# A helical minibinder on a mixed hydrophobic and charged surface

A hydrophobic surface bordered by charges poses a double problem: a binder must cover the nonpolar side chains without stranding the polar ones. Here the target is an ECF-subfamily RNA polymerase sigma-70 factor from Bacillales. Its I101, L104, Y123, F124 and M151 lie among acidic E97 and E100 and basic K105, R122 and K126. All structures and binding effects described here are inferred by computation, not observed.

Target sequence: MSESFLDCYDHYFDDIYRYVLHKTCNKWDTEELVSDIFRKAFEHFDLSKAYTYKKAWLMVIARNTVIDFYRKKGRVTVKENMEPYLEPYNFQDALEEKDEIECLKKSMNLLPDLDSEIIQLRYFSKMKFREISELLQQPEATLRVKATRIMKKLGVLISHCLECDERKGCRKADEPIQTGACSERGV

Starting binder, 63 residues in three helices: MNPYFFYLAMFYLVRLASRGPKPDELEELYDELEEIIENVTDEKEVRKQLREKAREFEEKKRQ

Co-folded model of the target and the binder:
């Protein structure tokens, strides 16, 4: 099984991009970080090693790169960079839809970091639970139960957000959209 | 893939998760919604198919 580094790049670029985009909510930061991630991956790629889970290996680099990015950026607030990415190219009639995605993103930000990580790895990066188990060092069965429980919690949070229905003042409360780091809004 | 369609599919998946699906049901639903956004390029059609799939799942759970 000889995958060159270029094969890694071609196979996993989209998964890494989506992961980083979810973390930054900013196209420009995402492109910078993805470039850094694959540069670091190239520097550490060892053709003599057997990579059982190349995607999981890349995700380690991606996670560390994002963490370092926010560690440096912790002295700078950038909470308003989310909106341009969410503007649909042709969705002027989609005010409900815009609120749906906003509520999803707000609800994701209310999750503890580890819970959010599980969801992002499974559903945004499309990692299998077995691969996530290797990355996070938690049993696969535990991750499956946690993911279901977290998704159920998100469903409740989204329903609450939608009932407040946007422009009627759902945002007037000092509701924290983020848990202090980046909104994934940052998130 | 269009990131907007992906977020929309995730929205429906998460809403349905509040109905208490079992882990296997949630994973099956995820695969079905992703298939829609991979195969359909028109936004109105994507929304239509995502909504129909969500309704089918909710009706199934009520039984």
């Amino acid at each position: 099984m000889s995958e060159s580094f270029l094969d890694c790049y071609d196979h996993y670029f989209d998964d890494i991009y989506r992961y980083v985009l979810h973390k930054t909510c900013n196209k420009w930061d995402t492109e910078e970080l993805v470039s850094d991630i694959f540069r670091k991956a190239f520097e550490h790629f060892d053709l003599s090693k057997a990579y059982t889970y190349k995607k999981a290996w890349l995700m380690v680099i991606a996670r560390n790169t994002v963490i370092d990015f926010y560690r440096k950026k912790g002295r700078v607030t950038v909470k308003e960079n989310m909106e341009p990415y969410l503007e649909p190219y042709n969705f002027q009639d989609a005010l409900e839809e815009k609120d749906e995605i906003e509520c999803l993103k707000k609800s994701m930000n209310l999750l503890p970091d580890l819970d959010s990580e599980i969801i992002q790895l499974r559903y945004f990066s499309k990692m299998k639970f077995r691969e996530i188990s290797e990355l996070l060092q938690q049993p696969e069965a535990t991750l499956r139960v946690k993911a279901t429980r977290i998704m159920k919690k998100l469903g409740v949070l989204i329903s609450h957000c939608l009932e407040c229905d946007e422009r009627k003042g759902c945002r007037k409360a000092d509701e924290p959209i983020q848990t202090g780091a980046c909104s994934e809004r940052g998130v | 893939m269009n990131p907007y369609f992906f977020y929309l599919a995730m929205f429906y998946l998460v809403r349905l998760a509040s109905r208490g699906p079992k882990p296997d049901e949630l994973e099956e639903l995820y695969d079905e919604l992703e298939e829609i956004i991979e195969n359909v390029t028109d936004e109105k059609e994507v929304r239509k198919q995502l909504r129909e799939k969500a309704r089918e799942f909710e009706e199934k759970k009520r039984q």

Each mutant is compared with the template, the best design up to that point. Swap positions always refer to the binder.

## Helix 3 and the acidic patch

Against the target, N to Y at position 2 with R to N at position 47 makes for an essentially unchanged binder, by prediction. The binder's R47 forms salt bridges with target E97 and E100, whereas N47 only grazes E97. The new Y2 brushes target R18, and the pose shifts. Either the bridges are worth little here or other changes compensate. The template stays.

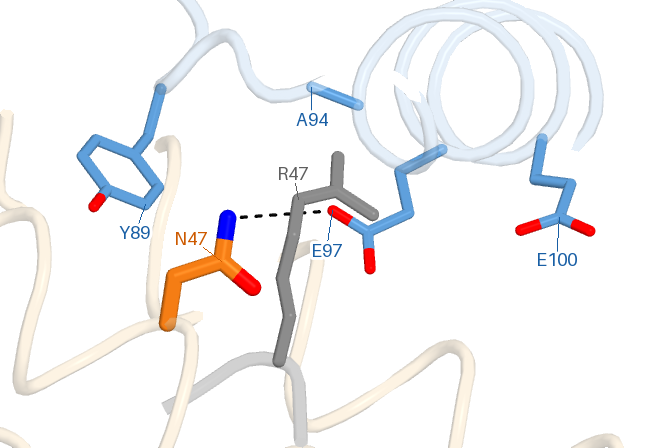
R to N at position 47 near target Y89, E97 and E100, with the old side chain gray, the new one orange and target residues blue. In every panel, a dashed line is a polar contact in that particular model; the description keeps to bonds found in a majority of the models.

The short version for K to L at position 61: far better predicted binding. Neither side chain holds a steady contact with the target. Elsewhere, binder F6 gains target R18 and binder L8 gains target E97, while the bridge from R47 to E100 disappears. Leucine may alter how the binder's helices settle, but the contacts do not explain so large a gain. This mutant becomes the template.

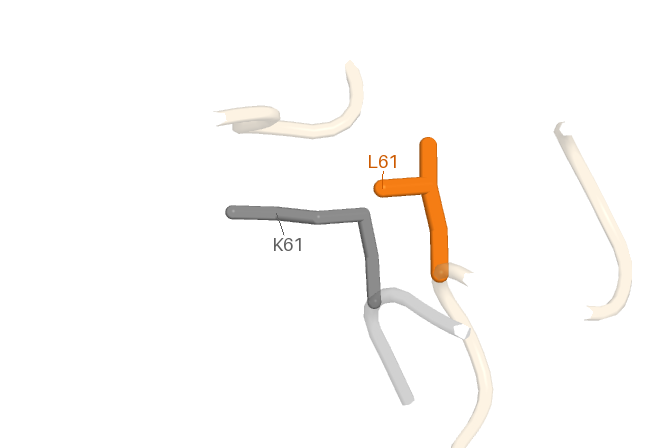
K to L at position 61, with no target residue near enough to be drawn.

## The hydrophobic face of helix 1

In simulations of the complex, the mutant with F to Q at position 6, Y to R at position 7 and A to W at position 17 is predicted to bind less favorably than the template. The binder's Q6 hydrogen-bonds to the backbone of target F124 but gives up R18 and Y123. R7 loses tyrosine's hydrogen bond to target H22 and brings positive charge near K105. W17 reaches more of the target, adding T148 and K152, yet the combination is set aside.

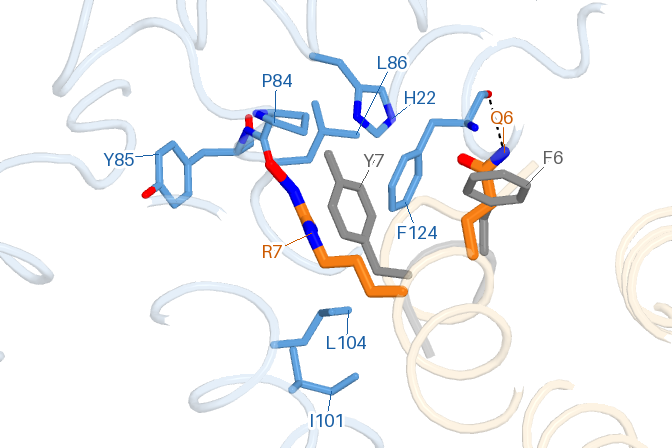
Y to R at position 7 and F to Q at position 6, with target H22, I101, L104 and F124.

Bearing M to L at position 10 and P to G at position 23, the binder is predicted to bind more strongly. Its L10 keeps methionine's contacts with target Y123 and F124 and adds L104 and I119, suggesting that a branched aliphatic group fits this pocket well. Position 23, in helix 2, only skims target T148 before and after. Their shares cannot be separated, and both swaps enter the template.

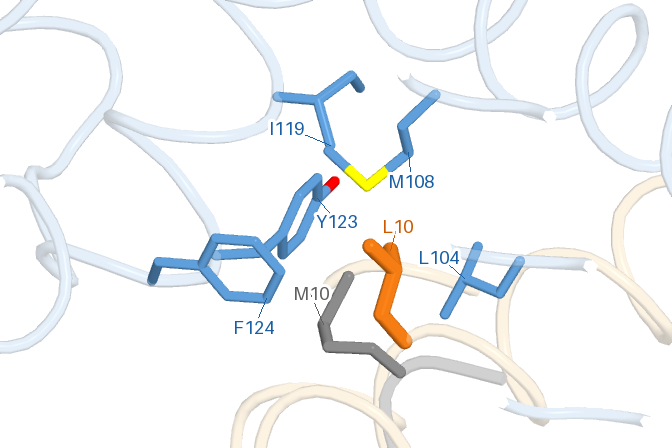
M to L at position 10 among target L104, M108, I119, Y123 and F124.

The binder carrying M to D at position 1, Y to Q at position 4 and L to K at position 8 is computed to bind far less favorably than the template. Its D1 loses a faint contact with target D14, and Q4 loses the hydrogen bond and packing with E97. K8 trades packing on target E97 and I101 for a salt bridge to E100. An ion pair apparently cannot repay the combined losses, and the template stands.

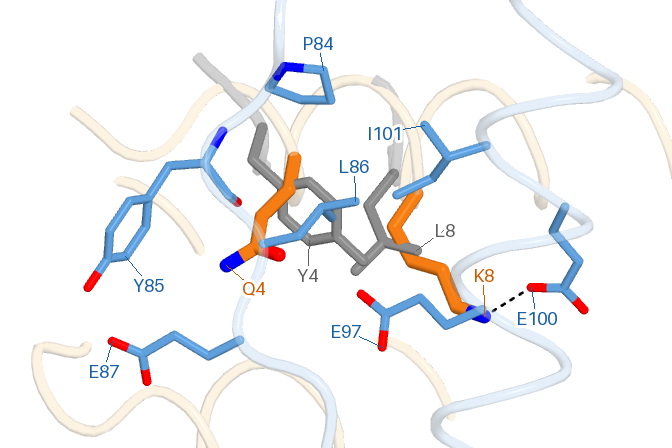
Y to Q at position 4 and L to K at position 8, near target E97, E100 and I101.

Against the target, Y to K at position 7 alone makes for a far worse binder in the model. Lysine still lies against target I101, K105 and F124, but loses L104 and the hydrogen bond to H22. Like arginine earlier, it puts a positive charge beside target K105. This spot seems to prefer a neutral ring with a polar tip, so Y7 stays.

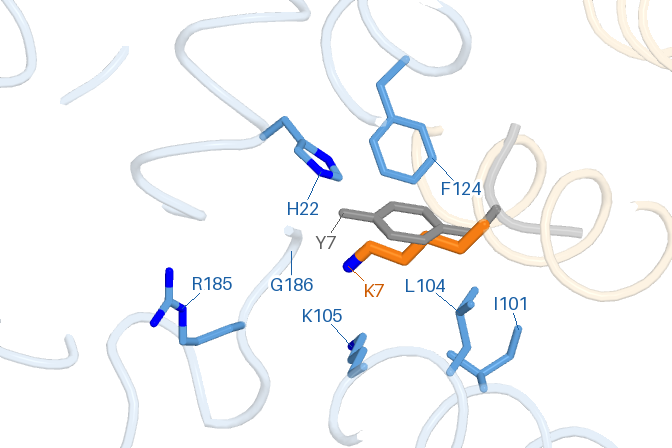
Y to K at position 7, with target H22, I101, L104, K105 and F124.

The short version for L to F at position 10, L to Y at position 13 and L to R at position 26: much worse predicted binding. The binder's F10 adds target M151, Y13 keeps leucine's partners Y123 and M151, and R26 barely reaches T148. The pose shifts, perhaps because the larger rings crowd the interface. None of these swaps is kept.

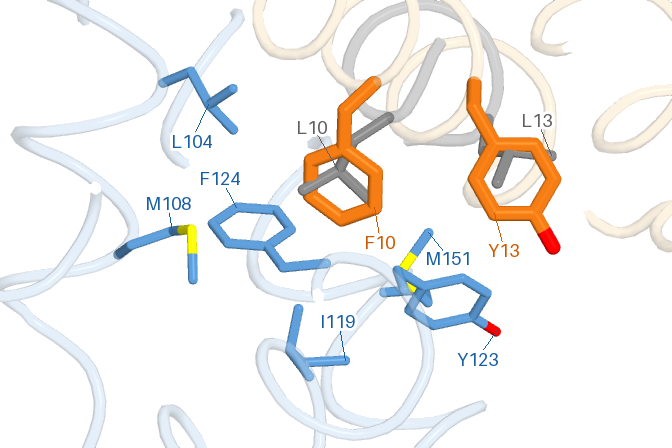
L to F at position 10 and L to Y at position 13, with target L104, Y123, F124 and M151.

In simulations, the mutant with V to A at position 14, S to A at position 18 and L to I at position 26 is predicted to bind more favorably than the template. The binder's A14 keeps target L154 but releases M151 and I158, A18 settles on G155, and I26 brushes Y123 and T148. Binder R15 now meets target I158 and hydrogen-bonds to S159. Small, helix-favoring alanines may let the two helices approach more closely. All three swaps join the template.

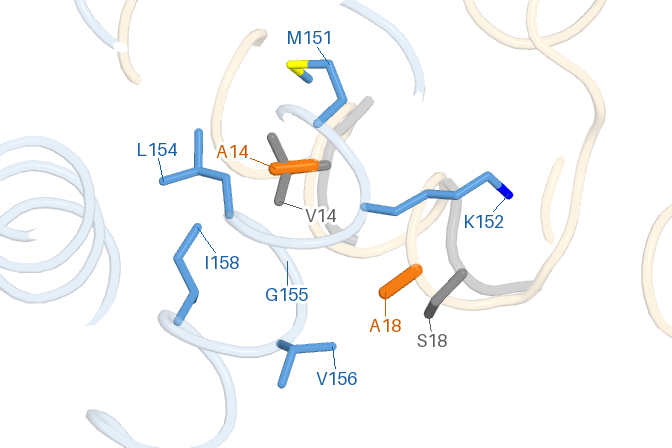
V to A at position 14 and S to A at position 18, facing target M151, L154, G155 and I158.

## Helix 2 and the basic rim

Bearing P to D at position 21, Y to L at position 30 and E to Y at position 34, the binder is expected to bind less strongly. Its loop loses a backbone hydrogen bond to target K152. L30 gives up target R122 and the hydrogen bond to the Y123 backbone. Y34 takes over that bond but cannot form glutamate's salt bridge with K126. The net loss of polar pairing is a plausible cause, and the template is retained.

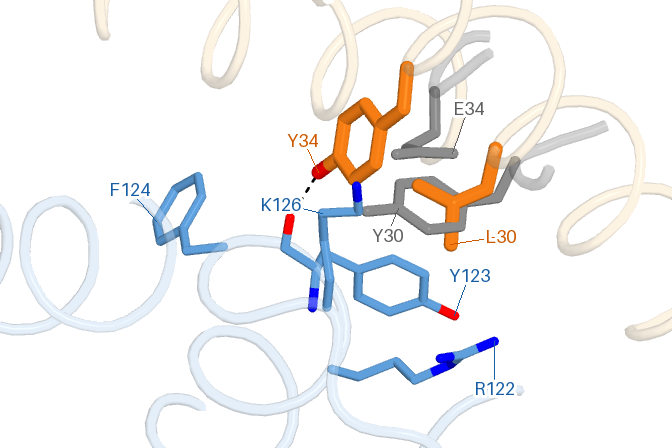
Y to L at position 30 and E to Y at position 34, beside target R122, Y123 and K126.

Computationally, the binder carrying F to L at position 6, back on helix 1, compares unfavorably with the template. Phenylalanine rests against target R18, F124 and K126, while leucine makes only glancing contact with R18, Y123 and F124. A broad ring probably spans these aromatic and basic side chains better. F6 stays.

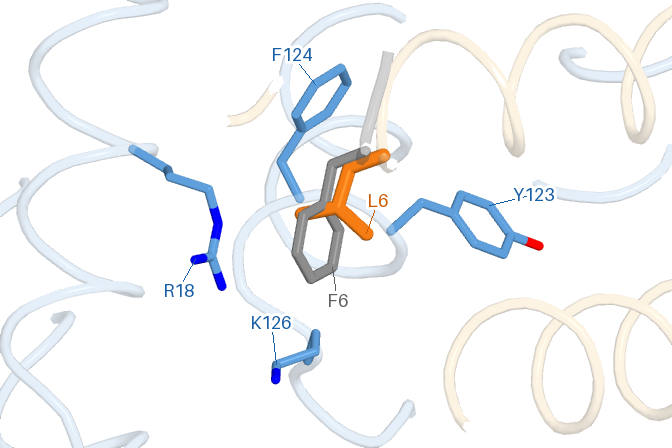
F to L at position 6, with target R18, Y123, F124 and K126.

## The central pocket and its flanks

Against the target, combining L to E at position 8, L to F at position 10 and R to W at position 47 makes for a far worse binder, as modelled. The binder's E8 replaces packing with a negative charge near target E97 and E100. W47 forfeits arginine's contacts in this template, including salt bridges to target D93, E96 and E97. F10 adds target L154, but any benefit is probably swamped by the charge mismatch. The mutant is dropped.

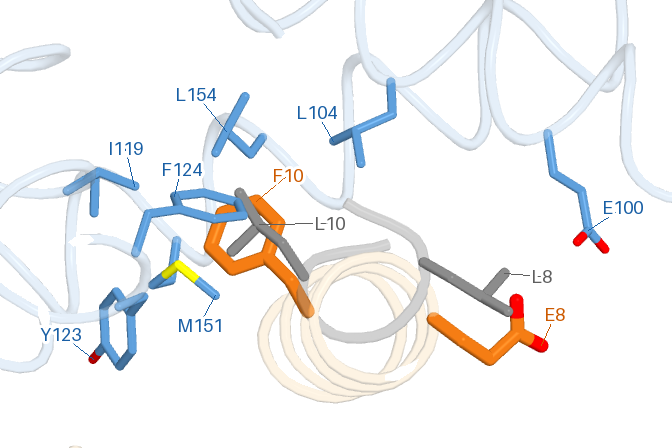
L to F at position 10 and L to E at position 8, with target E100, L104, F124 and L154.

The short version for P to K at position 3 with R to Y at position 15: worse predicted binding. The binder's K3 keeps target L21 but loses R18, an unpromising neighbor for another cation. Y15 exchanges target I158 and the S159 hydrogen bond for packing on L162. Either change could be responsible, and neither is kept.

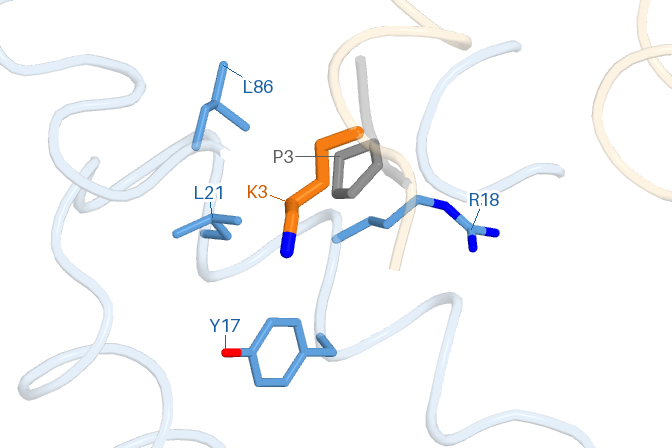
P to K at position 3, near target Y17, R18, L21 and L86.

In simulations, the mutant with D to E at position 31 and E to M at position 43 is predicted to bind about as favorably as the template. The binder's E31 loses aspartate's salt bridge to target R122, while M43 lies on target Y89 just as glutamate does. These peripheral positions appear tolerant, although opposing effects could cancel. The template is unchanged.

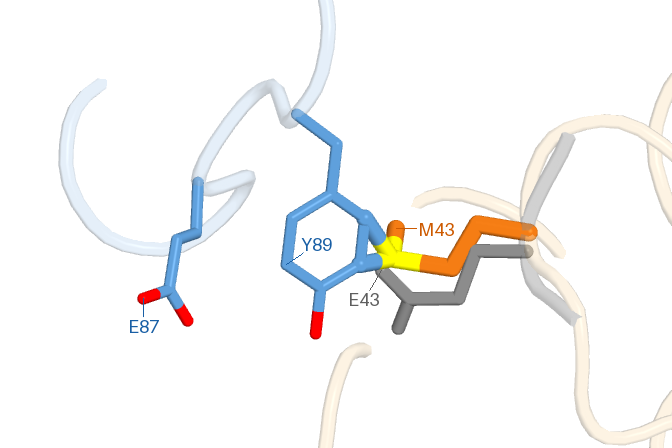
E to M at position 43, beside target E87 and Y89.

Bearing L to I at position 10, R to F at position 15 and E to L at position 27, the binder is predicted to bind much less strongly. Its I10, branched closer to the backbone, loses target M108, I119 and M151. F15, like tyrosine before, leaves target I158 and S159 for L162. L27 keeps target F129 but surrenders the R122 salt bridge and Y123 hydrogen bond. Packing and polar pairing suffer together, and the swaps are discarded.

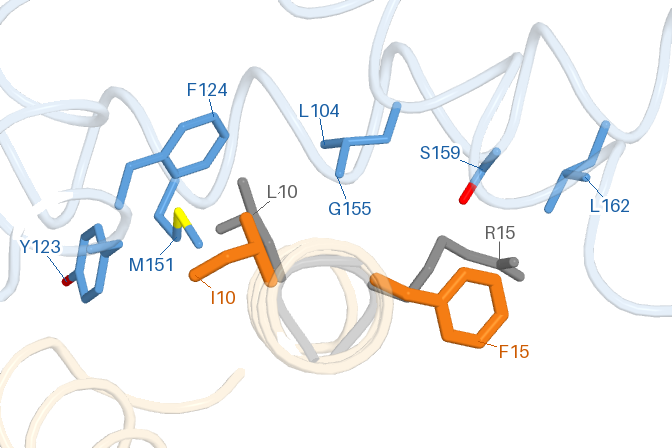
L to I at position 10 and R to F at position 15, with target L104, Y123, M151, S159 and L162.

The binder carrying F to M at position 6 is computed to bind less favorably than the template. Methionine retains target R18 and F124 but loses K126. Together with the leucine result, this suggests that hydrophobicity alone cannot replace the ring. F6 remains.

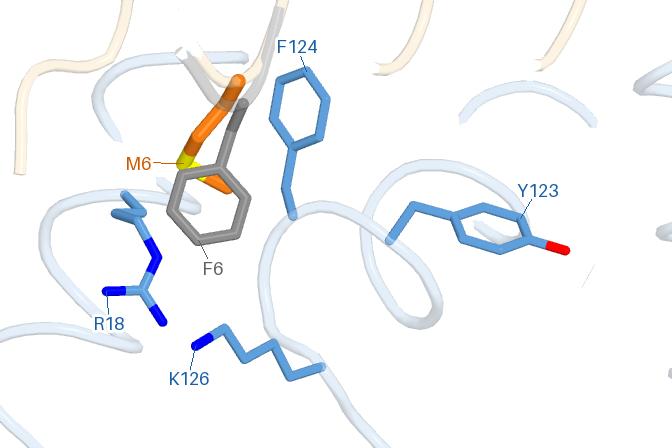
F to M at position 6, with target R18, Y123, F124 and K126.

## The whole interface

The best design carries L10, A14, A18, G23, I26 and L61, and is predicted to bind far better than the starting binder, with a confidently modelled interface.

Final sequence: MNPYFFYLALFYLARLAARGPKGDEIEELYDELEEIIENVTDEKEVRKQLREKAREFEEKLRQ

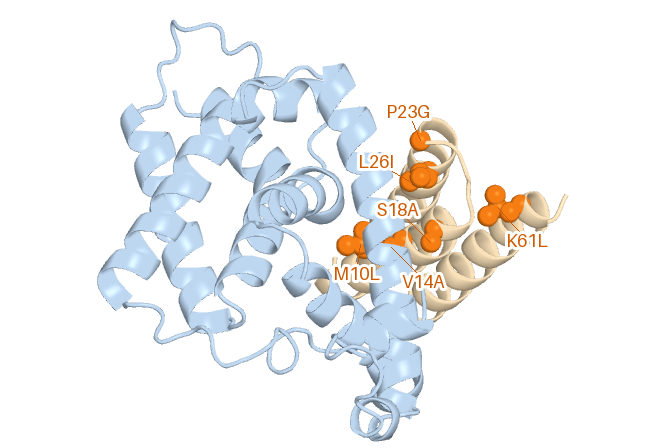
The final complex, with the target pale blue, the binder pale orange and side chains that differ from the start as orange spheres.

The predictions favor an interface carried by helix 1. The clearest preferences, each tested alone, are phenylalanine at position 6 against target R18, F124 and K126, and tyrosine at position 7 beside target H22. Leucine at position 61 is also predicted to help, for reasons the contacts leave open.

Evidence from combined swaps favors leucine at position 10 in the pocket of target L104, I119, Y123 and F124, and alanines at 14 and 18 facing L154 and G155. It also supports keeping binder Y4 and L8 over target I101, R15 at target S159, and E27, Y30 and E34 along target R122, Y123 and K126.

The predictions argue against a cation at position 7, either charge at position 8, phenylalanine or isoleucine at position 10, and rings at position 15. They favor side chains that fit over those that merely touch more of the target.